# Substitutions in a nanobody designed against a bacterial DUF5615 domain-containing protein

Target, a bacterial DUF5615 domain-containing protein: MKLLLDQNLSHKLIAILESEYPGSRHVRDLQLSRADDDTVWDFAAKNGFAIVSKDADFLNRSLLKWHPPKVIQLCLGNCTTSRIREVLLKERDAIDDFFSRPEESVLILE

Starting nanobody (VHH), numbered sequentially along the chain: EVQLVESGGGLVQAGGSLRLSCVASGITLGDGFLAWYRQPPGNERDWVATIYGKYIDYADSVKGRFTVSRDNAKNTLYLQMNSLEPEDTATYYCWDFAHEIWGQGTLVTVSS

A model of the two together, with the target as the first chain:
């Protein structure tokens, strides 16, 4: 599964995550950084991305609309890009299981 | 065969206008993710404009002067370029995200 990183995450994560999450993109690299949440949501659904975000906007949207796309909600507080990388790599098996389960729309990582 | 073909380039005086077209064959553009890029002589390709459904965004250097649009009946993406400046001189390419294809480009030369 490929990840779409929302605007509040560092675009530098893409290079770091390339081997584990190939095909992942950042909204800045797609020139979607000024798009509203509805546009980002629709793009992710139609192009096979899971959305990764630190704020609750996509979490709340997932509760109302369900997947696709699936949402990975980061609840890490104020954290470094290195910490976000650690969590996404550490939780790879949990993320893989999450992607395989049609009955789950949001995964919260803490 | 999936193909994008740009046209409408040419030589224009500073302050002038041009309309570029990008006609798709073998695919339907629809409300898909499409973009215009340009490559100034001897330089890298620079992003110009994106259209996806109702979402439109522009590079700051062209905002207010360029307008991207599409005509789904003609399977065509357009770039209206007004108030052209010599710095707009480049080969202009259209790009389709879903199929990862580029057109062959159309040259725009803006003389002072």
């Amino acid at each position: 599964m490929k990840l779409l990183l929302d605007q509040n995450l560092s675009h530098k994560l893409i290079a770091i995550l390339e081997s584990e999450y190939p095909g992942s993109r950042h909204v800045r690299d797609l020139q979607l950084s000024r798009a509203d949440d509805d546009t980002v949501w629709d793009f992710a659904a139609k192009n096979g991305f899971a959305i990764v975000s630190k704020d609750a906007d996509f979490l709340n949207r997932s509760l109302l609309k369900w997947h696709p796309p699936k949402v990975i909600q980061l609840c890490l507080g104020n954290c470094t890009t290195s910490r976000i990388r650690e969590v996404l790599l550490k939780e790879r098996d949990a993320i893989d299981d999450f992607f395989s389960r049609p009955e789950e729309s949001v995964l919260i990582l803490e | 065969e999936v193909q994008l073909v740009e046209s409408g380039g040419g030589l224009v005086q500073a302050g002038g206008s041009l309309r570029l077209s990008c006609v798709a064959s073998g695919i339907t553009l629809g409300d898909g993710f499409l973009a215009w890029y340009r490559q100034p002589p001897g330089n890298e390709r620079d992003w110009v404009a994106t259209i996806y459904g109702k979402y439109i965004d522009y590079a700051d250097s062209v905002k207010g002067r360029f307008t991207v649009s599409r005509d789904n009946a003609k399977n065509t993406l357009y770039l209206q370029m007004n108030s052209l400046e010599p710095e707009d001189t480049a080969t202009y390419y259209c790009w389709d995200f879903a199929h990862e294809i580029w057109g062959q480009g159309t040259l725009v030369t803006v003389s002072s």

All structures and effects described here were predicted computationally for the binding interface, and none was measured.

## Trial 1: Tyr58Phe

Tyr58Phe, in CDR2 of the binder, was predicted to be neutral. Both rings made only marginal contact with target Arg34, so the tyrosine hydroxyl appeared to contribute little. The starting design remained the reference.

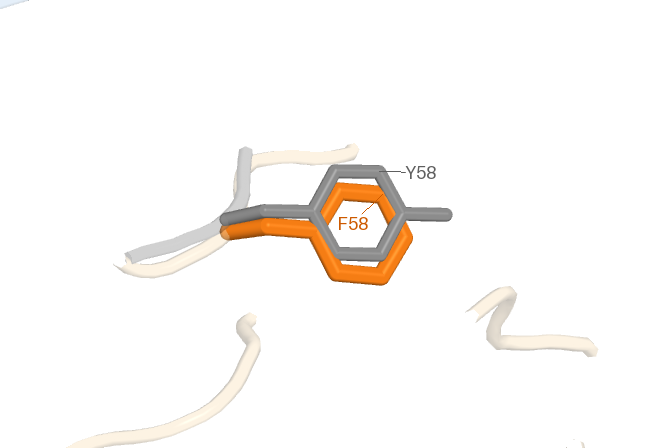
Close-up of Tyr58Phe, with the old side chain in gray and the new one in orange; target residues, blue in the close-ups, are too distant to be drawn here. Here and below, any dashes link polar atoms that lie close in one sampled model; a bond that most other predictions lack is treated as absent in the text.

## Trial 2: Tyr52Phe

The CDR2 substitution Tyr52Phe was predicted to be beneficial. The tyrosine had packed against target Thr39 and Phe43 and formed hydrogen bonds to Asp42 and the Phe43 backbone. Phenylalanine gave up those bonds but extended its packing to Asp42 and Lys46, while binder Tyr55 lost contact with target Arg34. A partly buried hydroxyl must shed water to form its hydrogen bonds, and these may have been worth less than a close fit of the ring against the target helix. This variant became the reference.

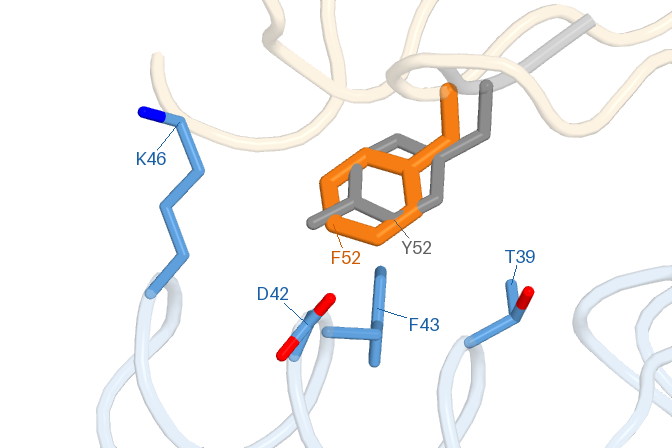
Close-up of Tyr52Phe with target Thr39, Asp42, Phe43 and Lys46.

## Trial 3: Leu34Val

A neutral effect was predicted for Leu34Val in CDR1. Neither side chain made a consistent contact with the target, which probably explains why a smaller aliphatic residue was tolerated. Leu34 was retained.

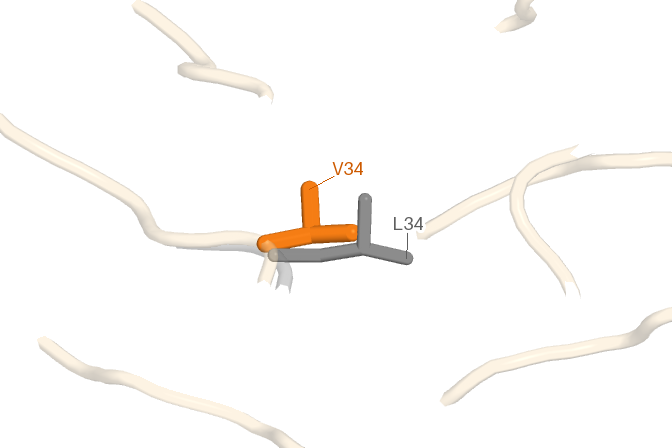
Close-up of Leu34Val, with no target residue near enough to be drawn.

## Trial 4: Asp57Gln

Replacing Asp57 in CDR2 with glutamine (Asp57Gln) was predicted to be beneficial. The aspartate had formed a salt bridge with Arg34, in a target loop, whereas glutamine packed against that residue. The salt bridge between binder framework residue Asp60 and Arg34 also disappeared.

The contacts did not readily explain the gain. Exposed salt bridges often yield little net energy because both partners are well hydrated when apart, and the longer, uncharged side chain may simply have fitted better beside the arginine. Gln57 joined Phe52 in the reference.

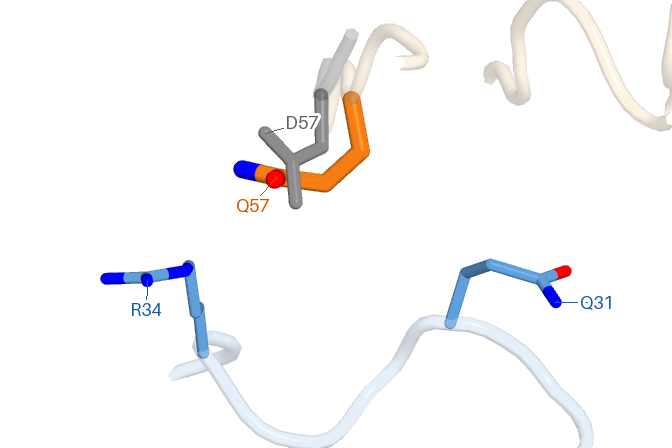
Close-up of Asp57Gln with target Gln31 and Arg34.

## Trial 5: Phe97Thr

In CDR3, Phe97Thr was predicted to be strongly deleterious. The phenylalanine had lain against target Leu30, Phe43 and Phe49, with Arg25 and Asn47 also in contact. With threonine, the complex could not be modelled reliably, so no new contacts could be assigned. A short, polar side chain presumably could not cover this largely hydrophobic patch, and Phe97 was kept.

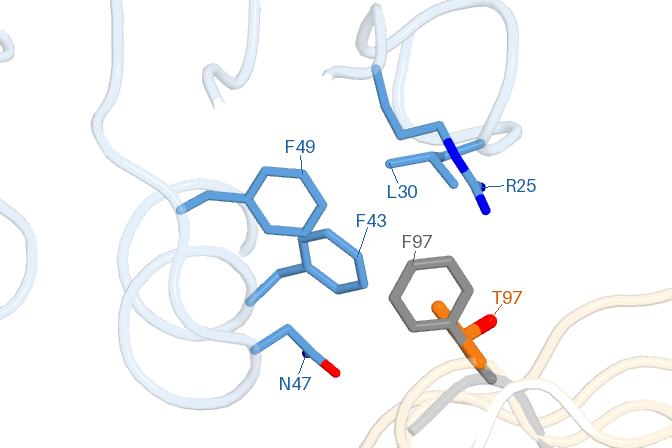
Close-up of Phe97Thr with target Arg25, Leu30, Phe43, Asn47 and Phe49.

## Trial 6: Phe33Ser

For Phe33Ser, in CDR1, the prediction was strongly deleterious. The ring had packed against target Leu30, Leu32 and Phe43. Serine still touched Phe43 and formed a hydrogen bond to Asn47, but it reached neither leucine. Binder Phe97 also lost its contacts with target Asn47 and Phe49, suggesting that the ring at position 33 both covered hydrophobic surface and helped hold the neighboring interface in place. The reference was unchanged.

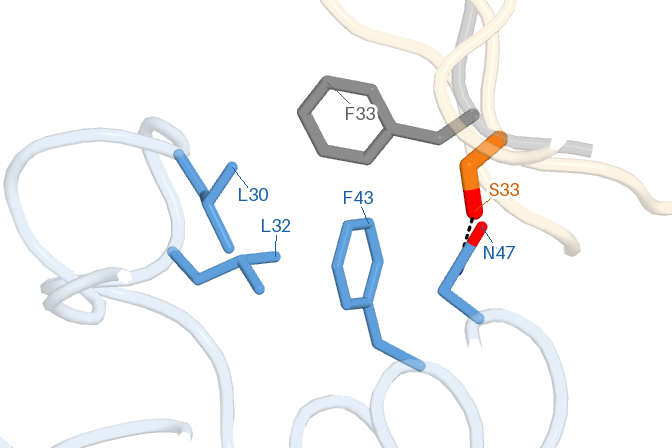
Close-up of Phe33Ser with target Leu30, Leu32, Phe43 and Asn47.

## Trial 7: Phe52Leu

Phe52Leu was predicted to be deleterious. Leucine kept the CDR2 contacts with target Thr39 and Phe43 and added one with Leu32, but it no longer reached Asp42 or Lys46. Binder Tyr55 regained its contact with target Arg34, without making up the difference. Hydrophobicity alone therefore seemed insufficient at position 52, where a flat ring could span more of the helix. Phe52 stayed in the reference.

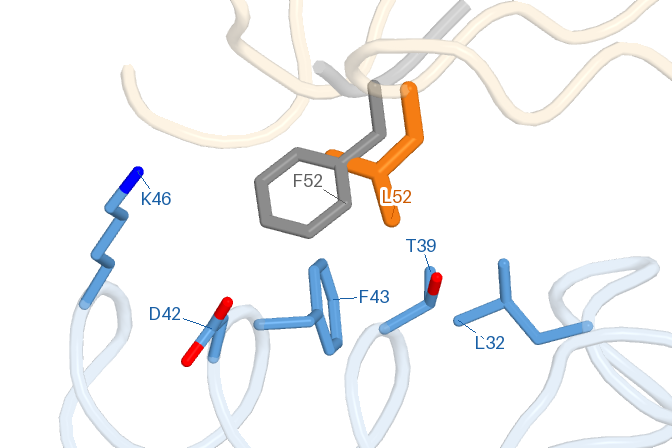
Close-up of Phe52Leu with target Leu32, Thr39, Asp42, Phe43 and Lys46.

## Trial 8: Tyr55Val

A strongly deleterious effect was predicted for Tyr55Val in CDR2. The tyrosine had formed a hydrogen bond to the backbone of target Gln31 and packed against Leu32, Ala35 and Thr39. The valine variant gave no trustworthy binding arrangement and was discarded. Valine is much shorter and has no side-chain hydrogen-bonding group, so it probably could replace neither interaction.

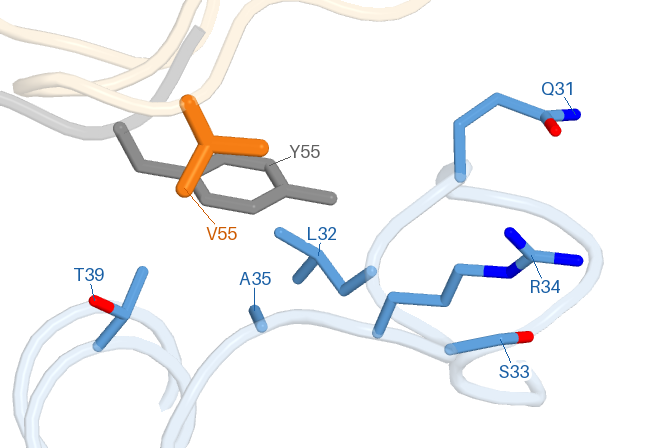
Close-up of Tyr55Val with target residues Gln31 to Ala35 and Thr39.

## Trial 9: Asp31Tyr

The CDR1 substitution Asp31Tyr was predicted to be deleterious. Aspartate and tyrosine each only grazed target Lys46, so the contacts offered no clear explanation. Removing a negative charge near the lysine, or altering the conformation of the binder loop, might have contributed. Asp31 was retained.

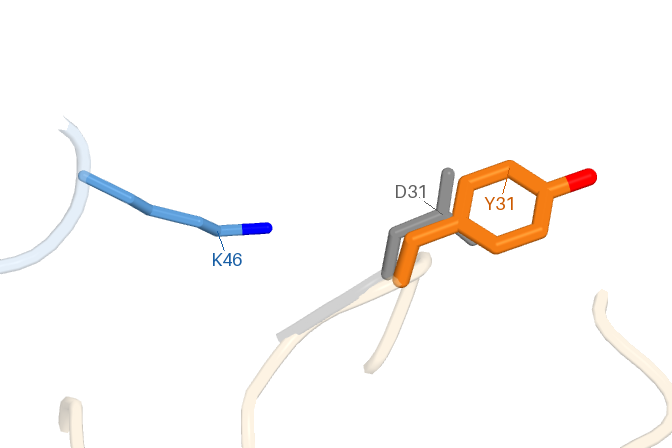
Close-up of Asp31Tyr with target Lys46.

## Trial 10: Phe52Asp

Phe52Asp, in CDR2, was predicted to be strongly deleterious. Whereas phenylalanine had rested against target Thr39, Asp42, Phe43 and Lys46, the aspartate variant could not be placed on the target with confidence. The substitution removed the ring and would have put a carboxylate near hydrophobic Phe43 and like-charged Asp42, both plausibly unfavorable. It was not carried forward.

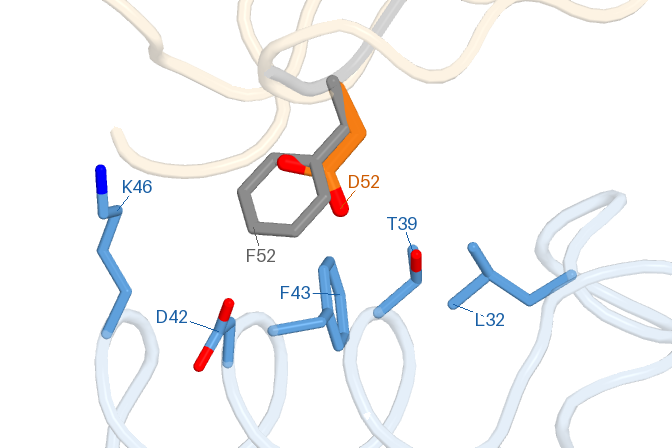
Close-up of Phe52Asp, with the variant laid onto the pose of the reference, showing target Leu32, Thr39, Asp42, Phe43 and Lys46.

## Trial 11: Asp31Val

The predicted effect of Asp31Val was deleterious. Valine, like aspartate, made only glancing contact with target Lys46, again leaving the result unexplained by the contacts. Because a large aromatic and a small aliphatic residue had both fared worse at this CDR1 position, loss of the aspartate seemed a likelier cause than added bulk. The reference kept Asp31.

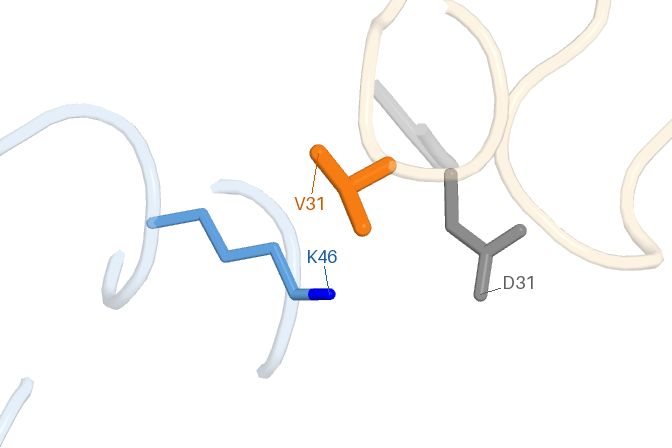
Close-up of Asp31Val with target Lys46.

## Trial 12: Phe33Tyr

Adding a hydroxyl in CDR1 through Phe33Tyr was predicted to be beneficial. Tyrosine preserved the packing against target Leu30, Leu32 and Phe43 and gained a hydrogen bond to the Leu30 backbone, the likely source of the improvement. Unlike Ser33, it supplied a polar interaction without sacrificing hydrophobic contact. The contrast with position 52, where removing a hydroxyl had helped, suggested that this group pays off when the ring can keep its fit. The variant carrying Tyr33, Phe52 and Gln57 became the reference.

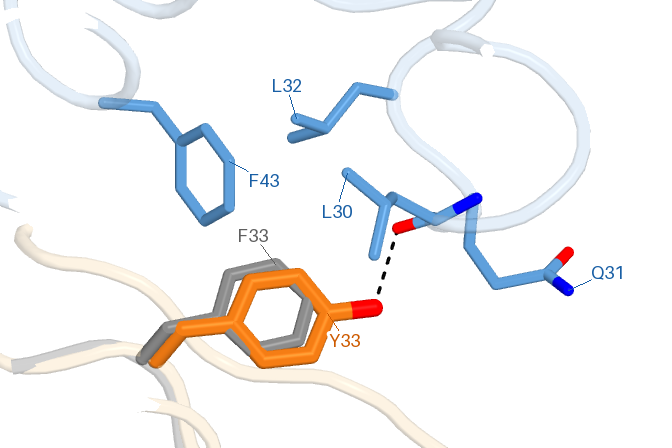
Close-up of Phe33Tyr with target Leu30, Gln31, Leu32 and Phe43.

## Trial 13: Tyr55Gly

Tyr55Gly was predicted to be strongly deleterious. In the reference, this CDR2 tyrosine hydrogen-bonded to the backbone of target Gln31 and lay against Gln31, Leu32, Ala35 and Thr39. Glycine made no persistent contact with the target, which pointed to the side chain as an important anchor. The substitution was not adopted.

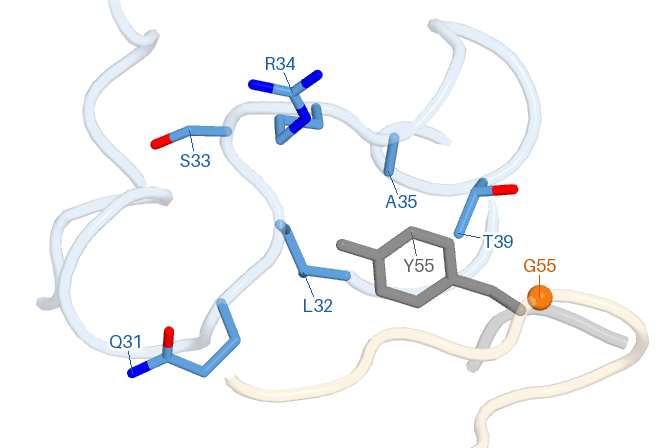
Close-up of Tyr55Gly with target residues Gln31 to Ala35 and Thr39.

## Trial 14: Tyr55Ile

With Tyr55Ile, the predicted outcome was strongly deleterious. Isoleucine touched only target Thr39, losing the backbone hydrogen bond and the packing along the loop at Gln31, Leu32 and Ala35. Binder framework residue Lys63 was no longer close to like-charged target Arg34, but any relief did not compensate. A branched aliphatic side chain apparently lacked the reach of tyrosine, and the reference stood.

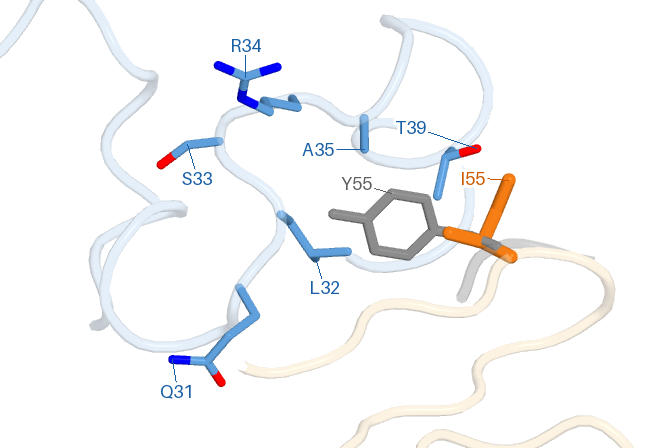
Close-up of Tyr55Ile with target residues Gln31 to Ala35 and Thr39.

## Trial 15: Tyr55Gln

The substitution Tyr55Gln was predicted to be strongly deleterious. Although glutamine can form hydrogen bonds, it did not reproduce the bond to the target Gln31 backbone and kept only the contact with Thr39. Together with the valine, glycine and isoleucine variants, this suggested that the site favored a large, rigid ring bearing a polar tip. Because every replacement removed both features, their contributions could not be separated. Tyr55 was retained.

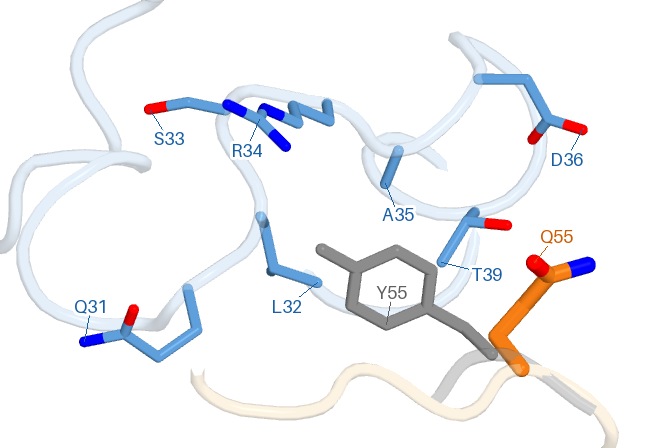
Close-up of Tyr55Gln with target residues Gln31 to Asp36 and Thr39.

## Trial 16: Gly32Asp

Gly32Asp, in CDR1, was predicted to be neutral. Glycine had scarcely contacted target Lys46, whereas aspartate formed a salt bridge with it. The attraction may have been offset by the cost of dehydrating the charges or of replacing a flexible glycine. The reference was left unchanged.

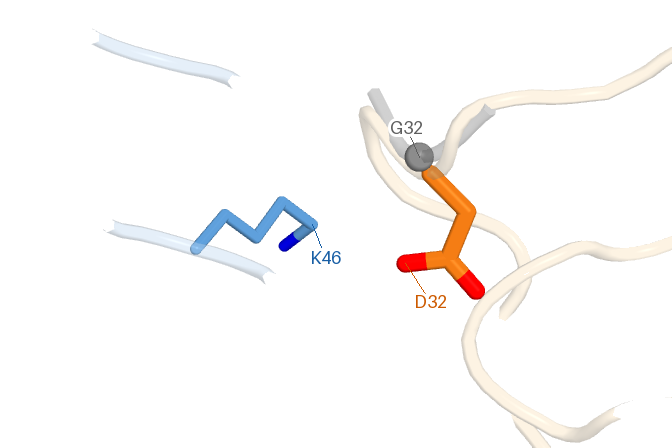
Close-up of Gly32Asp with target Lys46.

## Final design

The best design combined Phe33Tyr, Tyr52Phe and Asp57Gln. It was predicted to be a large improvement on the starting nanobody, and its interface was modelled with confidence.

Final sequence: EVQLVESGGGLVQAGGSLRLSCVASGITLGDGYLAWYRQPPGNERDWVATIFGKYIQYADSVKGRFTVSRDNAKNTLYLQMNSLEPEDTATYYCWDFAHEIWGQGTLVTVSS

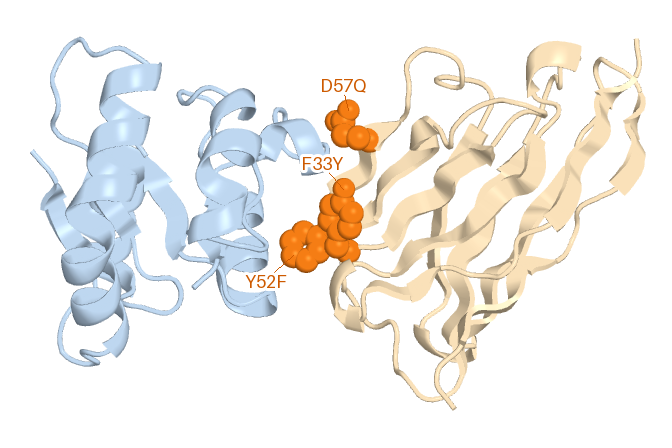
The final complex, with the target in pale blue, the binder in pale orange and the side chains that differ from the start as orange spheres.

## What the predictions favored

The predictions favored aromatic binder residues over the surface formed by target Leu30, Leu32, Thr39, Phe43 and Phe49. Phe97 covered the patch at Leu30, Phe43 and Phe49, and phenylalanine was the best residue tried at position 52, along the helix from Thr39 to Lys46. Tyrosine was preferred at positions 33 and 55, where it combined packing with hydrogen bonds to the backbone of target Leu30 and Gln31, respectively. Framework Trp47 also packed against target Gln31 but was not varied.

Around this core, the predictions favored uncharged glutamine over aspartate at binder position 57, beside target Arg34, and retention of Asp31 near target Lys46. Conservative changes at binder positions 34 and 58 made little difference. The main thing to avoid was a non-aromatic residue at position 33, 52, 55 or 97, since every one tried was predicted to be deleterious. Salt bridges were a poor guide: gaining one with target Lys46 was predicted to be neutral, and the substitution that removed those with Arg34 was predicted to be beneficial.